The target is adenylosuccinate lyase.

Target sequence: MTKEELHIALNSGRLSKVKIDLLVAKLKTRPDVIQPLLTAIFEQDKNNEFNASWVFDHLMREKLHFLIPHVSYFIRGTSTLTSESCMRPMAHTCQLLTEAYFKEAQPAFTDRVKVKELEPLVSICFDWLIGTHKAATKVFAMTSLYYLGKGFPWIHPELKQYLENTFSEGTPGYKNRAGKLLELLKKKTNF

Starting nanobody, numbered sequentially along the chain: QVQLVESGGGLVQAGGSLRLSCGASGTISSFFRVGWYRQASGKQRELVASIYRYGNTLYADSVKGRFTISRDNAKNTVYLQMNSLKPEDTAVYYCKALEGDPGNYYYYWGQGTQVTVSS

The predicted pose of the binder on its target:
Amino acid sequence: MTKEELHIALNSGRLSKVKIDLLVAKLKTRPDVIQPLLTAIFEQDKNNEFNASWVFDHLMREKLHFLIPHVSYFIRGTSTLTSESCMRPMAHTCQLLTEAYFKEAQPAFTDRVKVKELEPLVSICFDWLIGTHKAATKVFAMTSLYYLGKGFPWIHPELKQYLENTFSEGTPGYKNRAGKLLELLKKKTNF
Amino acid sequence: QVQLVESGGGLVQAGGSLRLSCGASGTISSFFRVGWYRQASGKQRELVASIYRYGNTLYADSVKGRFTISRDNAKNTVYLQMNSLKPEDTAVYYCKALEGDPGNYYYYWGQGTQVTVSS
Repeated sequence: MTKEELHIALNSGRLSKVKIDLLVAKLKTRPDVIQPLLTAIFEQDKNNEFNASWVFDHLMREKLHFLIPHVSYFIRGTSTLTSESCMRPMAHTCQLLTEAYFKEAQPAFTDRVKVKELEPLVSICFDWLIGTHKAATKVFAMTSLYYLGKGFPWIHPELKQYLENTFSEGTPGYKNRAGKLLELLKKKTNF
Repeated sequence: QVQLVESGGGLVQAGGSLRLSCGASGTISSFFRVGWYRQASGKQRELVASIYRYGNTLYADSVKGRFTISRDNAKNTVYLQMNSLKPEDTAVYYCKALEGDPGNYYYYWGQGTQVTVSS
């Protein structure tokens, strides 16, 4: 599949799950498509941004290492998003990236990406967690912040305080993730 | 370095109101979070209310519906409006600011202002 064929497919109206899965299958050997996918998402073109973000999310679930040369571009563009449908898949990739980097400490990531390059994700993830966003976006954001807190320790006290104060009003999905993170954060209480 | 100065404390009867002010030497709207904390004699310091850069607010359960945190960027000040005051609200109230965007973080504390609620 050429880049022109990919562009045409992304602009063909909202794609079905079957068509998304077929596209992702063709792109699993194509790290060169990460740049055009991100560009389509960050230009926020209503004709293709939804399809581009859905393809990107599914591709990142299997081929996260394709993101490594593009981490700074991903972070910078993600900070510009206004579409909720694009924010959710980008937040999921933030969780995958911070898990690969801080939870698993995968050498492919830690050798190629400096911890300082991940720092702007902190503000982005707090924006998603605190702002008016869907529960799934908030769940990905709070999980990302937990792992970012292994590199930026000030995050853990702030995250703990926020989750404690918002727990009772959370949706079931919010409470499930927040509860698990609060258990982990209790083991690191410092005053 | 940023300095925070609280004002507006004092003695008030139960059921009364006070408005605390936290003035900053830096730009208050640039802080990630500004919060009010209180410490009653012999107790741990506890969060009362927070306001984030984005305008979102949080309140401790004990003050919800009675206290309101707000920010006035033109006056470079964060306020805590305290209504329906109870004797258990008696404490030293501290302003705390977090300057942490992007990735730098400094916590600044004010010196505190006493609030005494008589029965």

All structures and binding effects here are computed, and only experiments could confirm them.

What happens when the starting nanobody, the first template, receives Y52L and Y54I in CDR2?

Prediction: The pair is deleterious. In the template, Tyr52 packs against target Ile130 and Tyr162, while Tyr54 rests on target Asp127 and hydrogen-bonds to it. The variant cannot be placed reliably, so its contacts are unknown and neither mutation can be blamed alone.

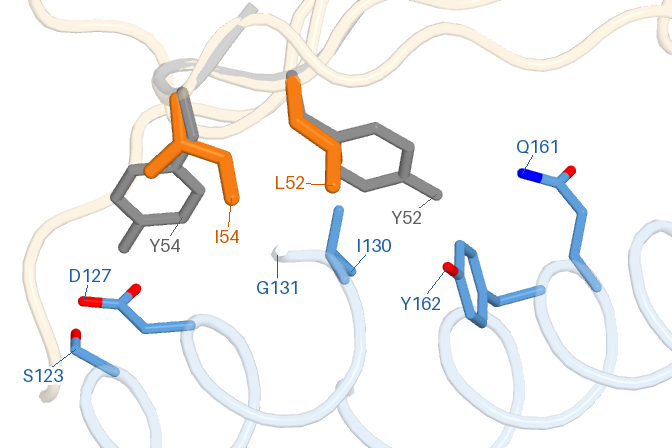
Y52L and Y54I overlaid on the earlier pose near target Asp127, Ile130 and Tyr162, with old side chains gray, new ones orange and target residues blue. Dashes in these pictures mark polar contacts in a single prediction; the text follows the consensus of the predictions, so the two can differ.

How does P102G in CDR3 compare with the template?

Prediction: It comes out far ahead and becomes the template. Pro102 only grazes target Glu119, whereas the backbone of Gly102 hydrogen-bonds to target Trp154. Glycine adds flexibility and an amide hydrogen, which may let the loop settle. Binder Phe32 and Tyr54 also gain packing, though binder Tyr37 loses its hydrogen bond to target Gln161.

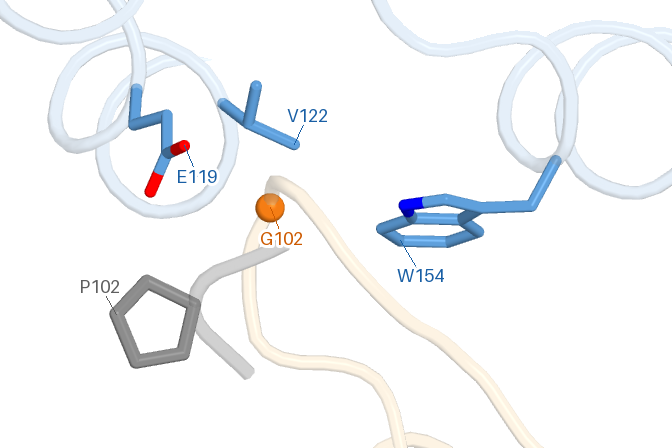
P102G near target Glu119, Val122 and Trp154, with the old binder overlaid on the new pose.

What does N104A in CDR3 do?

Prediction: Affinity decreases, so the template stays. Asn104 brushes target Trp154, while Ala104 makes no lasting contact, and binder Phe32 stops packing on target Glu158. The asparagine may help shape the loop.

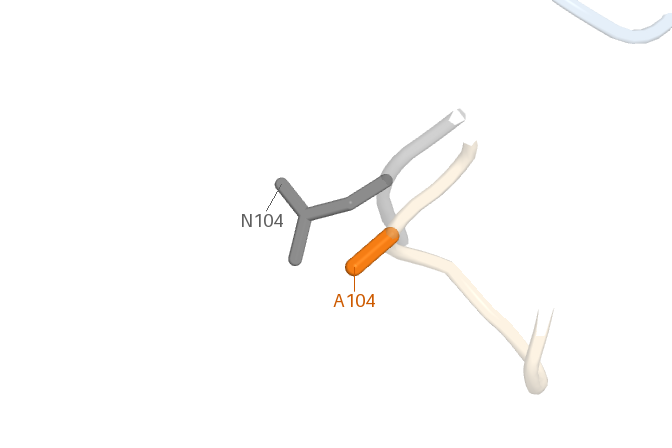
N104A, with no target residue near enough to draw.

How does G103E in CDR3 fare?

Prediction: It is strongly deleterious and is dropped. Gly103 lightly touches target Glu119, Phe152 and Trp154. The variant has no dependable pose, but a carboxylate here would plausibly be repelled by Glu119 and suit the aromatic rings poorly.

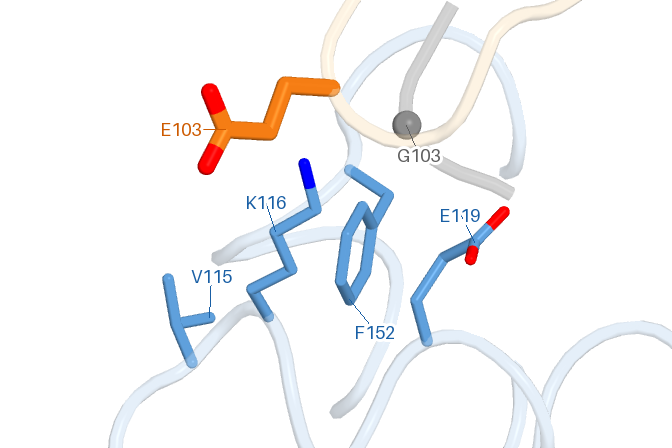
G103E beside target Val115, Lys116, Glu119 and Phe152.

What is the effect of G100V in CDR3?

Prediction: It is neutral, and the template stands. Unlike Gly100, Val100 packs on target Trp154, and binder Tyr37 regains its bond to target Gln161. However, binder Gly102 loses its backbone bond and binder Phe32 loses some packing, so the changes may cancel.

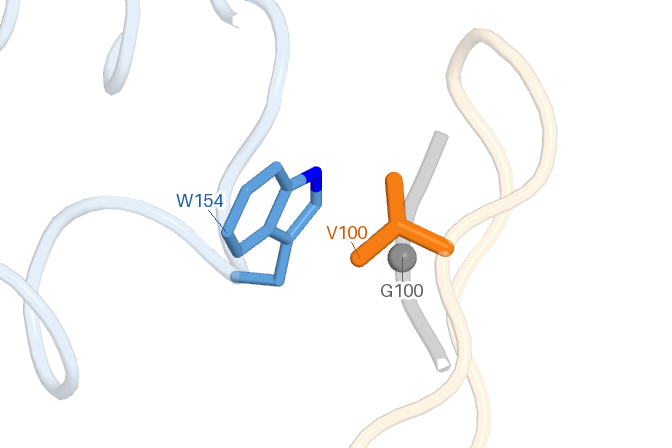
G100V next to target Trp154.

How does L58F in CDR2 affect the predicted affinity?

Prediction: It falls sharply, and Leu58 is kept. Leucine packs on target Tyr162 and Asn165, but phenylalanine retains only Asn165. Binder Gly102 also loses its bond to target Trp154, suggesting that the rigid ring fits poorly and disturbs the wider interface.

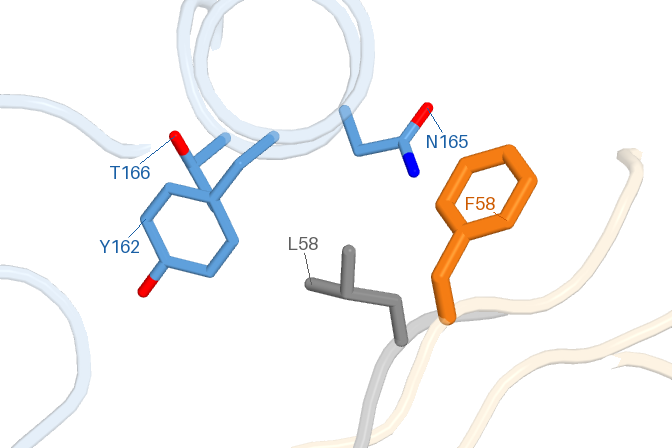
L58F near target Tyr162, Asn165 and Thr166.

What follows from Y54K in CDR2?

Prediction: The mutation is beneficial and joins the template. Tyr54 hydrogen-bonds to target Asp127 and packs on it and Ile130. Lys54 gives up Ile130 but keeps the Asp127 packing and forms a salt bridge there. Opposite charges probably pair better at this site.

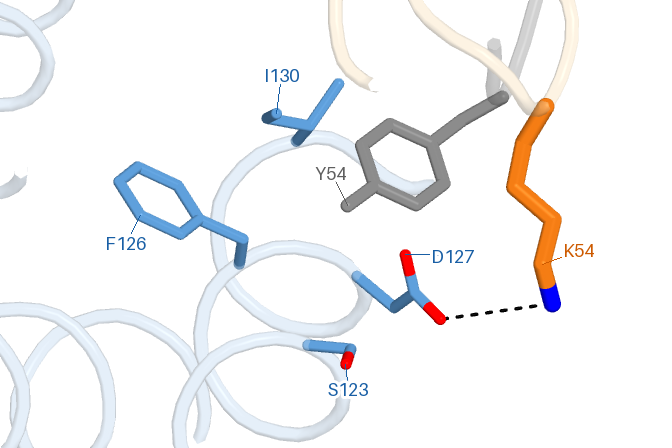
Y54K beside target Ser123, Phe126, Asp127 and Ile130.

How do G103F and Y106E perform together in CDR3?

Prediction: They come out ahead, and both are carried forward. Where Gly103 hardly meets the target, Phe103 packs on target Val115, Lys116, Glu119 and Phe152, and its backbone hydrogen-bonds to Glu119. Binder position 106 has no stable contact before or after. The new packing is a plausible cause, but neither mutation is tested alone.

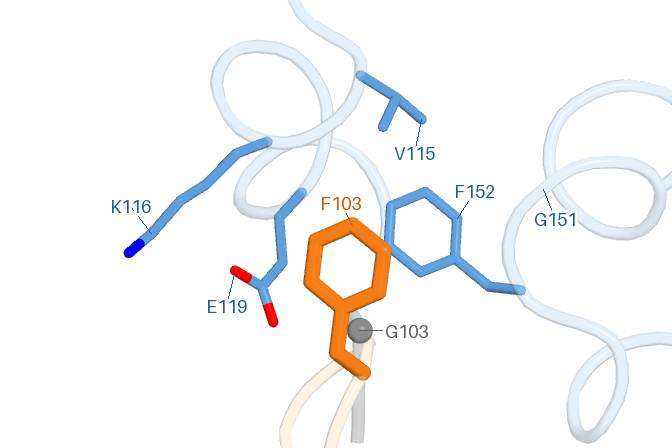
G103F among target Val115, Lys116, Glu119, Gly151 and Phe152.

What does F103V do to this template?

Prediction: Affinity is essentially unchanged, and Phe103 stays. Val103 keeps only the packing on target Phe152, and binder Asp61 moves near the like-charged target Glu169. The ring's broader contacts seem dispensable, so a smaller hydrophobic group may suffice.

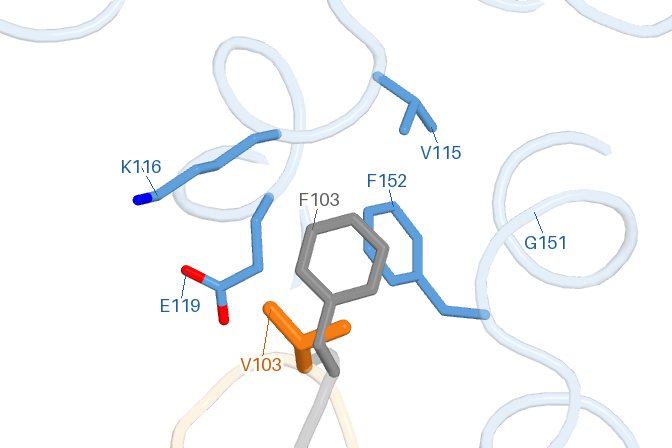
F103V near target Val115, Lys116, Glu119, Gly151 and Phe152.

How does G100V fare in the template that now carries Lys54, Phe103 and Glu106?

Prediction: Affinity increases, making this variant the template. Val100 again adds packing on target Trp154, while binder Gly102 and Phe103 lose backbone bonds to Trp154 and Glu119, respectively. This time binder Phe32 loses no packing, which may explain the difference. A mutation's value can depend on its background.

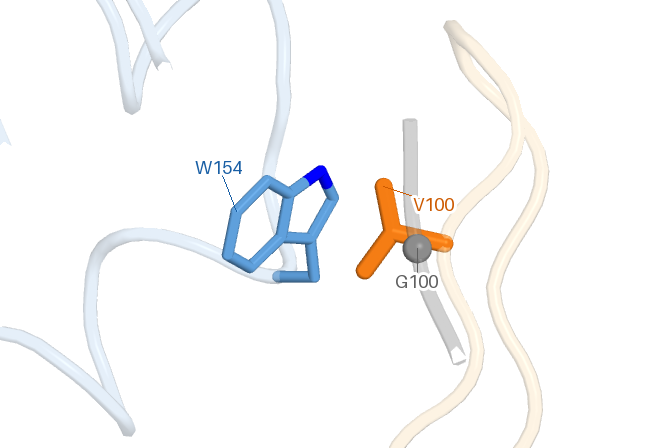
G100V against target Trp154.

What happens with Y52T in CDR2?

Prediction: The variant falls far behind and is discarded. Tyr52 lies against target Ile130 and Tyr162, whereas Thr52 just skims Ile130. Threonine is probably too short to cover this hydrophobic patch.

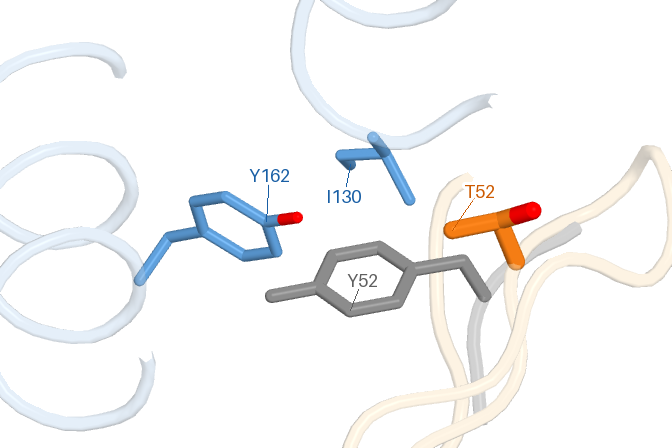
Y52T near target Ile130 and Tyr162.

What is the result of R33L in CDR1?

Prediction: It is neutral, and Arg33 remains. Arginine forms a salt bridge with target Glu158, which leucine scarcely reaches. Binder Lys96 takes up a salt bridge to that glutamate and binder Tyr107 packs on it, possibly compensating.

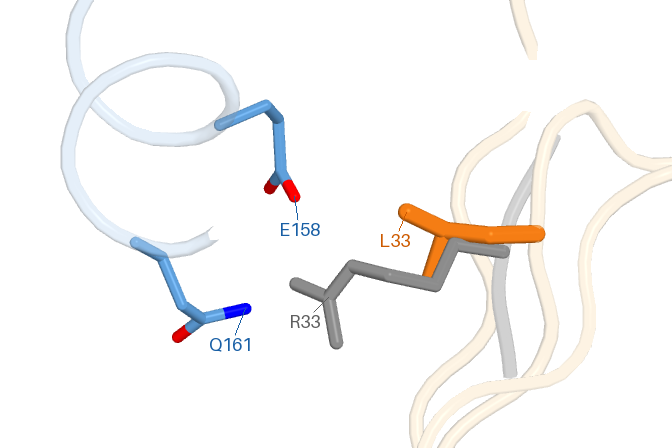
R33L beside target Glu158 and Gln161.

How does F32W in CDR1, combined with Y52T, compare?

Prediction: Affinity drops steeply, so neither is kept. Trp32 preserves the packing of Phe32 on target Phe126 and Trp154 and adds Glu158, but Thr52 again loses most of the tyrosine's contact. Y52T alone is strongly deleterious in the prediction, so the effect of Trp32 remains unclear.

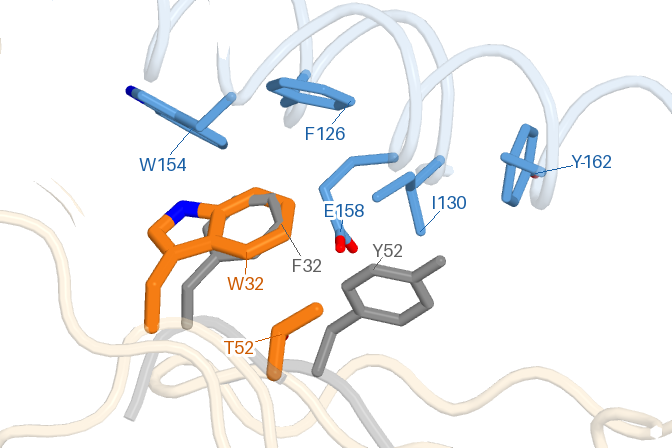
F32W and Y52T among target Phe126, Ile130, Trp154, Glu158 and Tyr162.

What does L98F in CDR3 do?

Prediction: It finishes level with the template, which is retained. Both side chains pack on target Trp154 and Glu158, so the site appears to accept either hydrophobic shape. Added contacts from binder Phe32 and Lys64 bring no clear advantage.

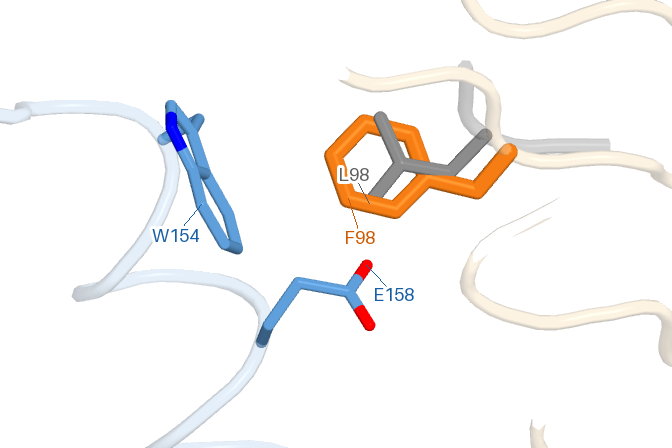
L98F against target Trp154 and Glu158.

How does K54Y, restoring the original CDR2 residue, fare?

Prediction: It is strongly deleterious, and Lys54 stays. Tyr54 packs on target Phe126, Asp127 and Ile130, and binder Asn56 gains a hydrogen bond to the Ile130 backbone, but the salt bridge to Asp127 disappears. Charge pairing apparently matters more here than wider packing.

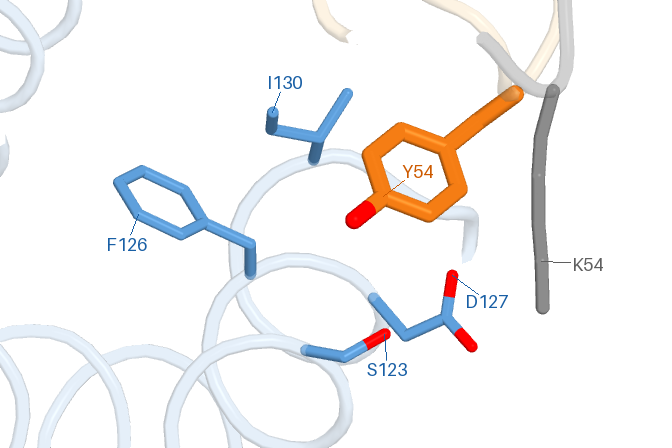
K54Y near target Ser123, Phe126, Asp127 and Ile130.

What is the effect of V100L in CDR3?

Prediction: The variant comes out behind and is set aside. Leu100 reaches beyond target Trp154 to Ser123 and Phe126, and the pose shifts. Binder Arg53 replaces Lys54 in the salt bridge to target Asp127, while binder Phe32 leaves Trp154 and binder Asn56 leaves Ile130. The longer side chain may push the nanobody out of register.

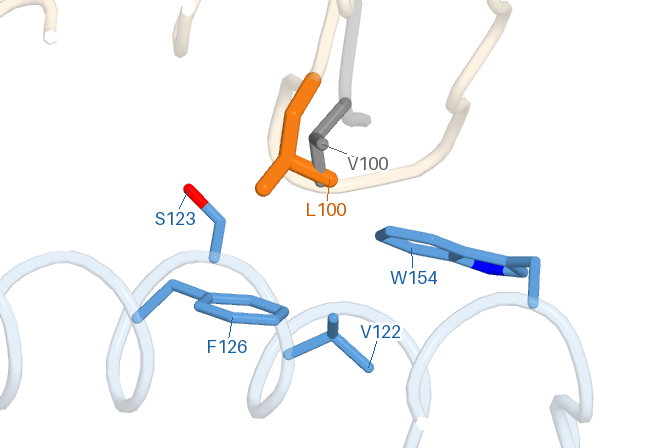
V100L near target Val122, Ser123, Phe126 and Trp154, with the old binder overlaid on the new pose.

What happens with F32P in CDR1?

Prediction: Affinity decreases, and Phe32 is kept. Its ring packs on target Phe126 and Trp154, while Pro32 makes no persistent contact. Proline probably cannot reach these aromatics and may also constrain the loop.

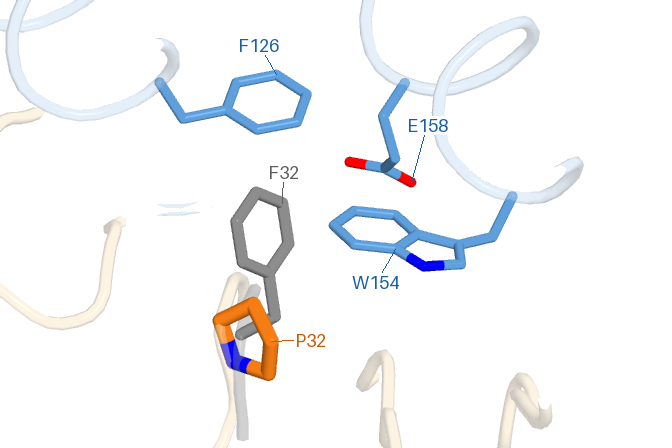
F32P near target Phe126, Trp154 and Glu158.

The best design overall carries Y54K, G100V, P102G, G103F and Y106E. It has a confidently modelled interface and comes out far ahead of the starting nanobody in the prediction.

Final sequence: QVQLVESGGGLVQAGGSLRLSCGASGTISSFFRVGWYRQASGKQRELVASIYRKGNTLYADSVKGRFTISRDNAKNTVYLQMNSLKPEDTAVYYCKALEVDGFNYEYYWGQGTQVTVSS

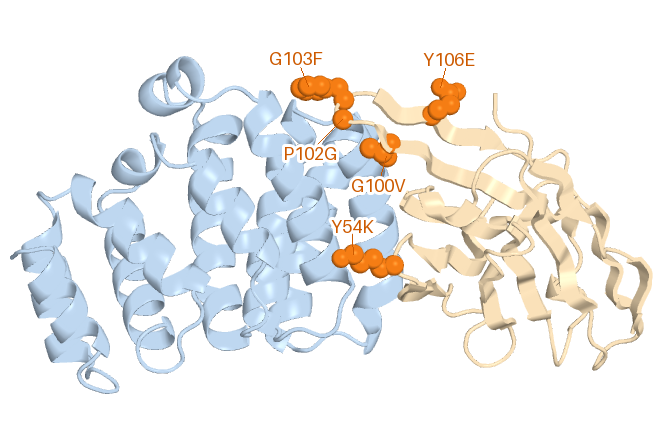
The final complex, with the target pale blue, the binder pale orange and the mutated side chains as orange spheres.

The predictions favor a binder that covers the target's exposed hydrophobic helix surfaces and complements the nearby acids. Target Trp154 is surrounded by binder Phe32, Leu98, Val100 and Tyr105, with Phe32 also covering target Phe126. Position 98 accepts leucine or phenylalanine, while position 100 does best with compact valine. Binder Tyr52 supplies a large ring for target Ile130 and Tyr162, and binder Leu58 fits against target Tyr162 and Asn165. In CDR3, the predictions prefer glycine at 102, asparagine at 104 and a hydrophobic residue at 103, facing target Phe152.

Among the charges, the clearest preference is for binder Lys54 opposite target Asp127. Binder Arg33 and Lys64 pair with target Glu158 and Glu169, although Arg33 appears replaceable. The changes to avoid, by these predictions, are an acid at binder position 103, a small residue at 52, tyrosine at 54, proline at 32 or 102, alanine at 104, phenylalanine at 58 and leucine at 100.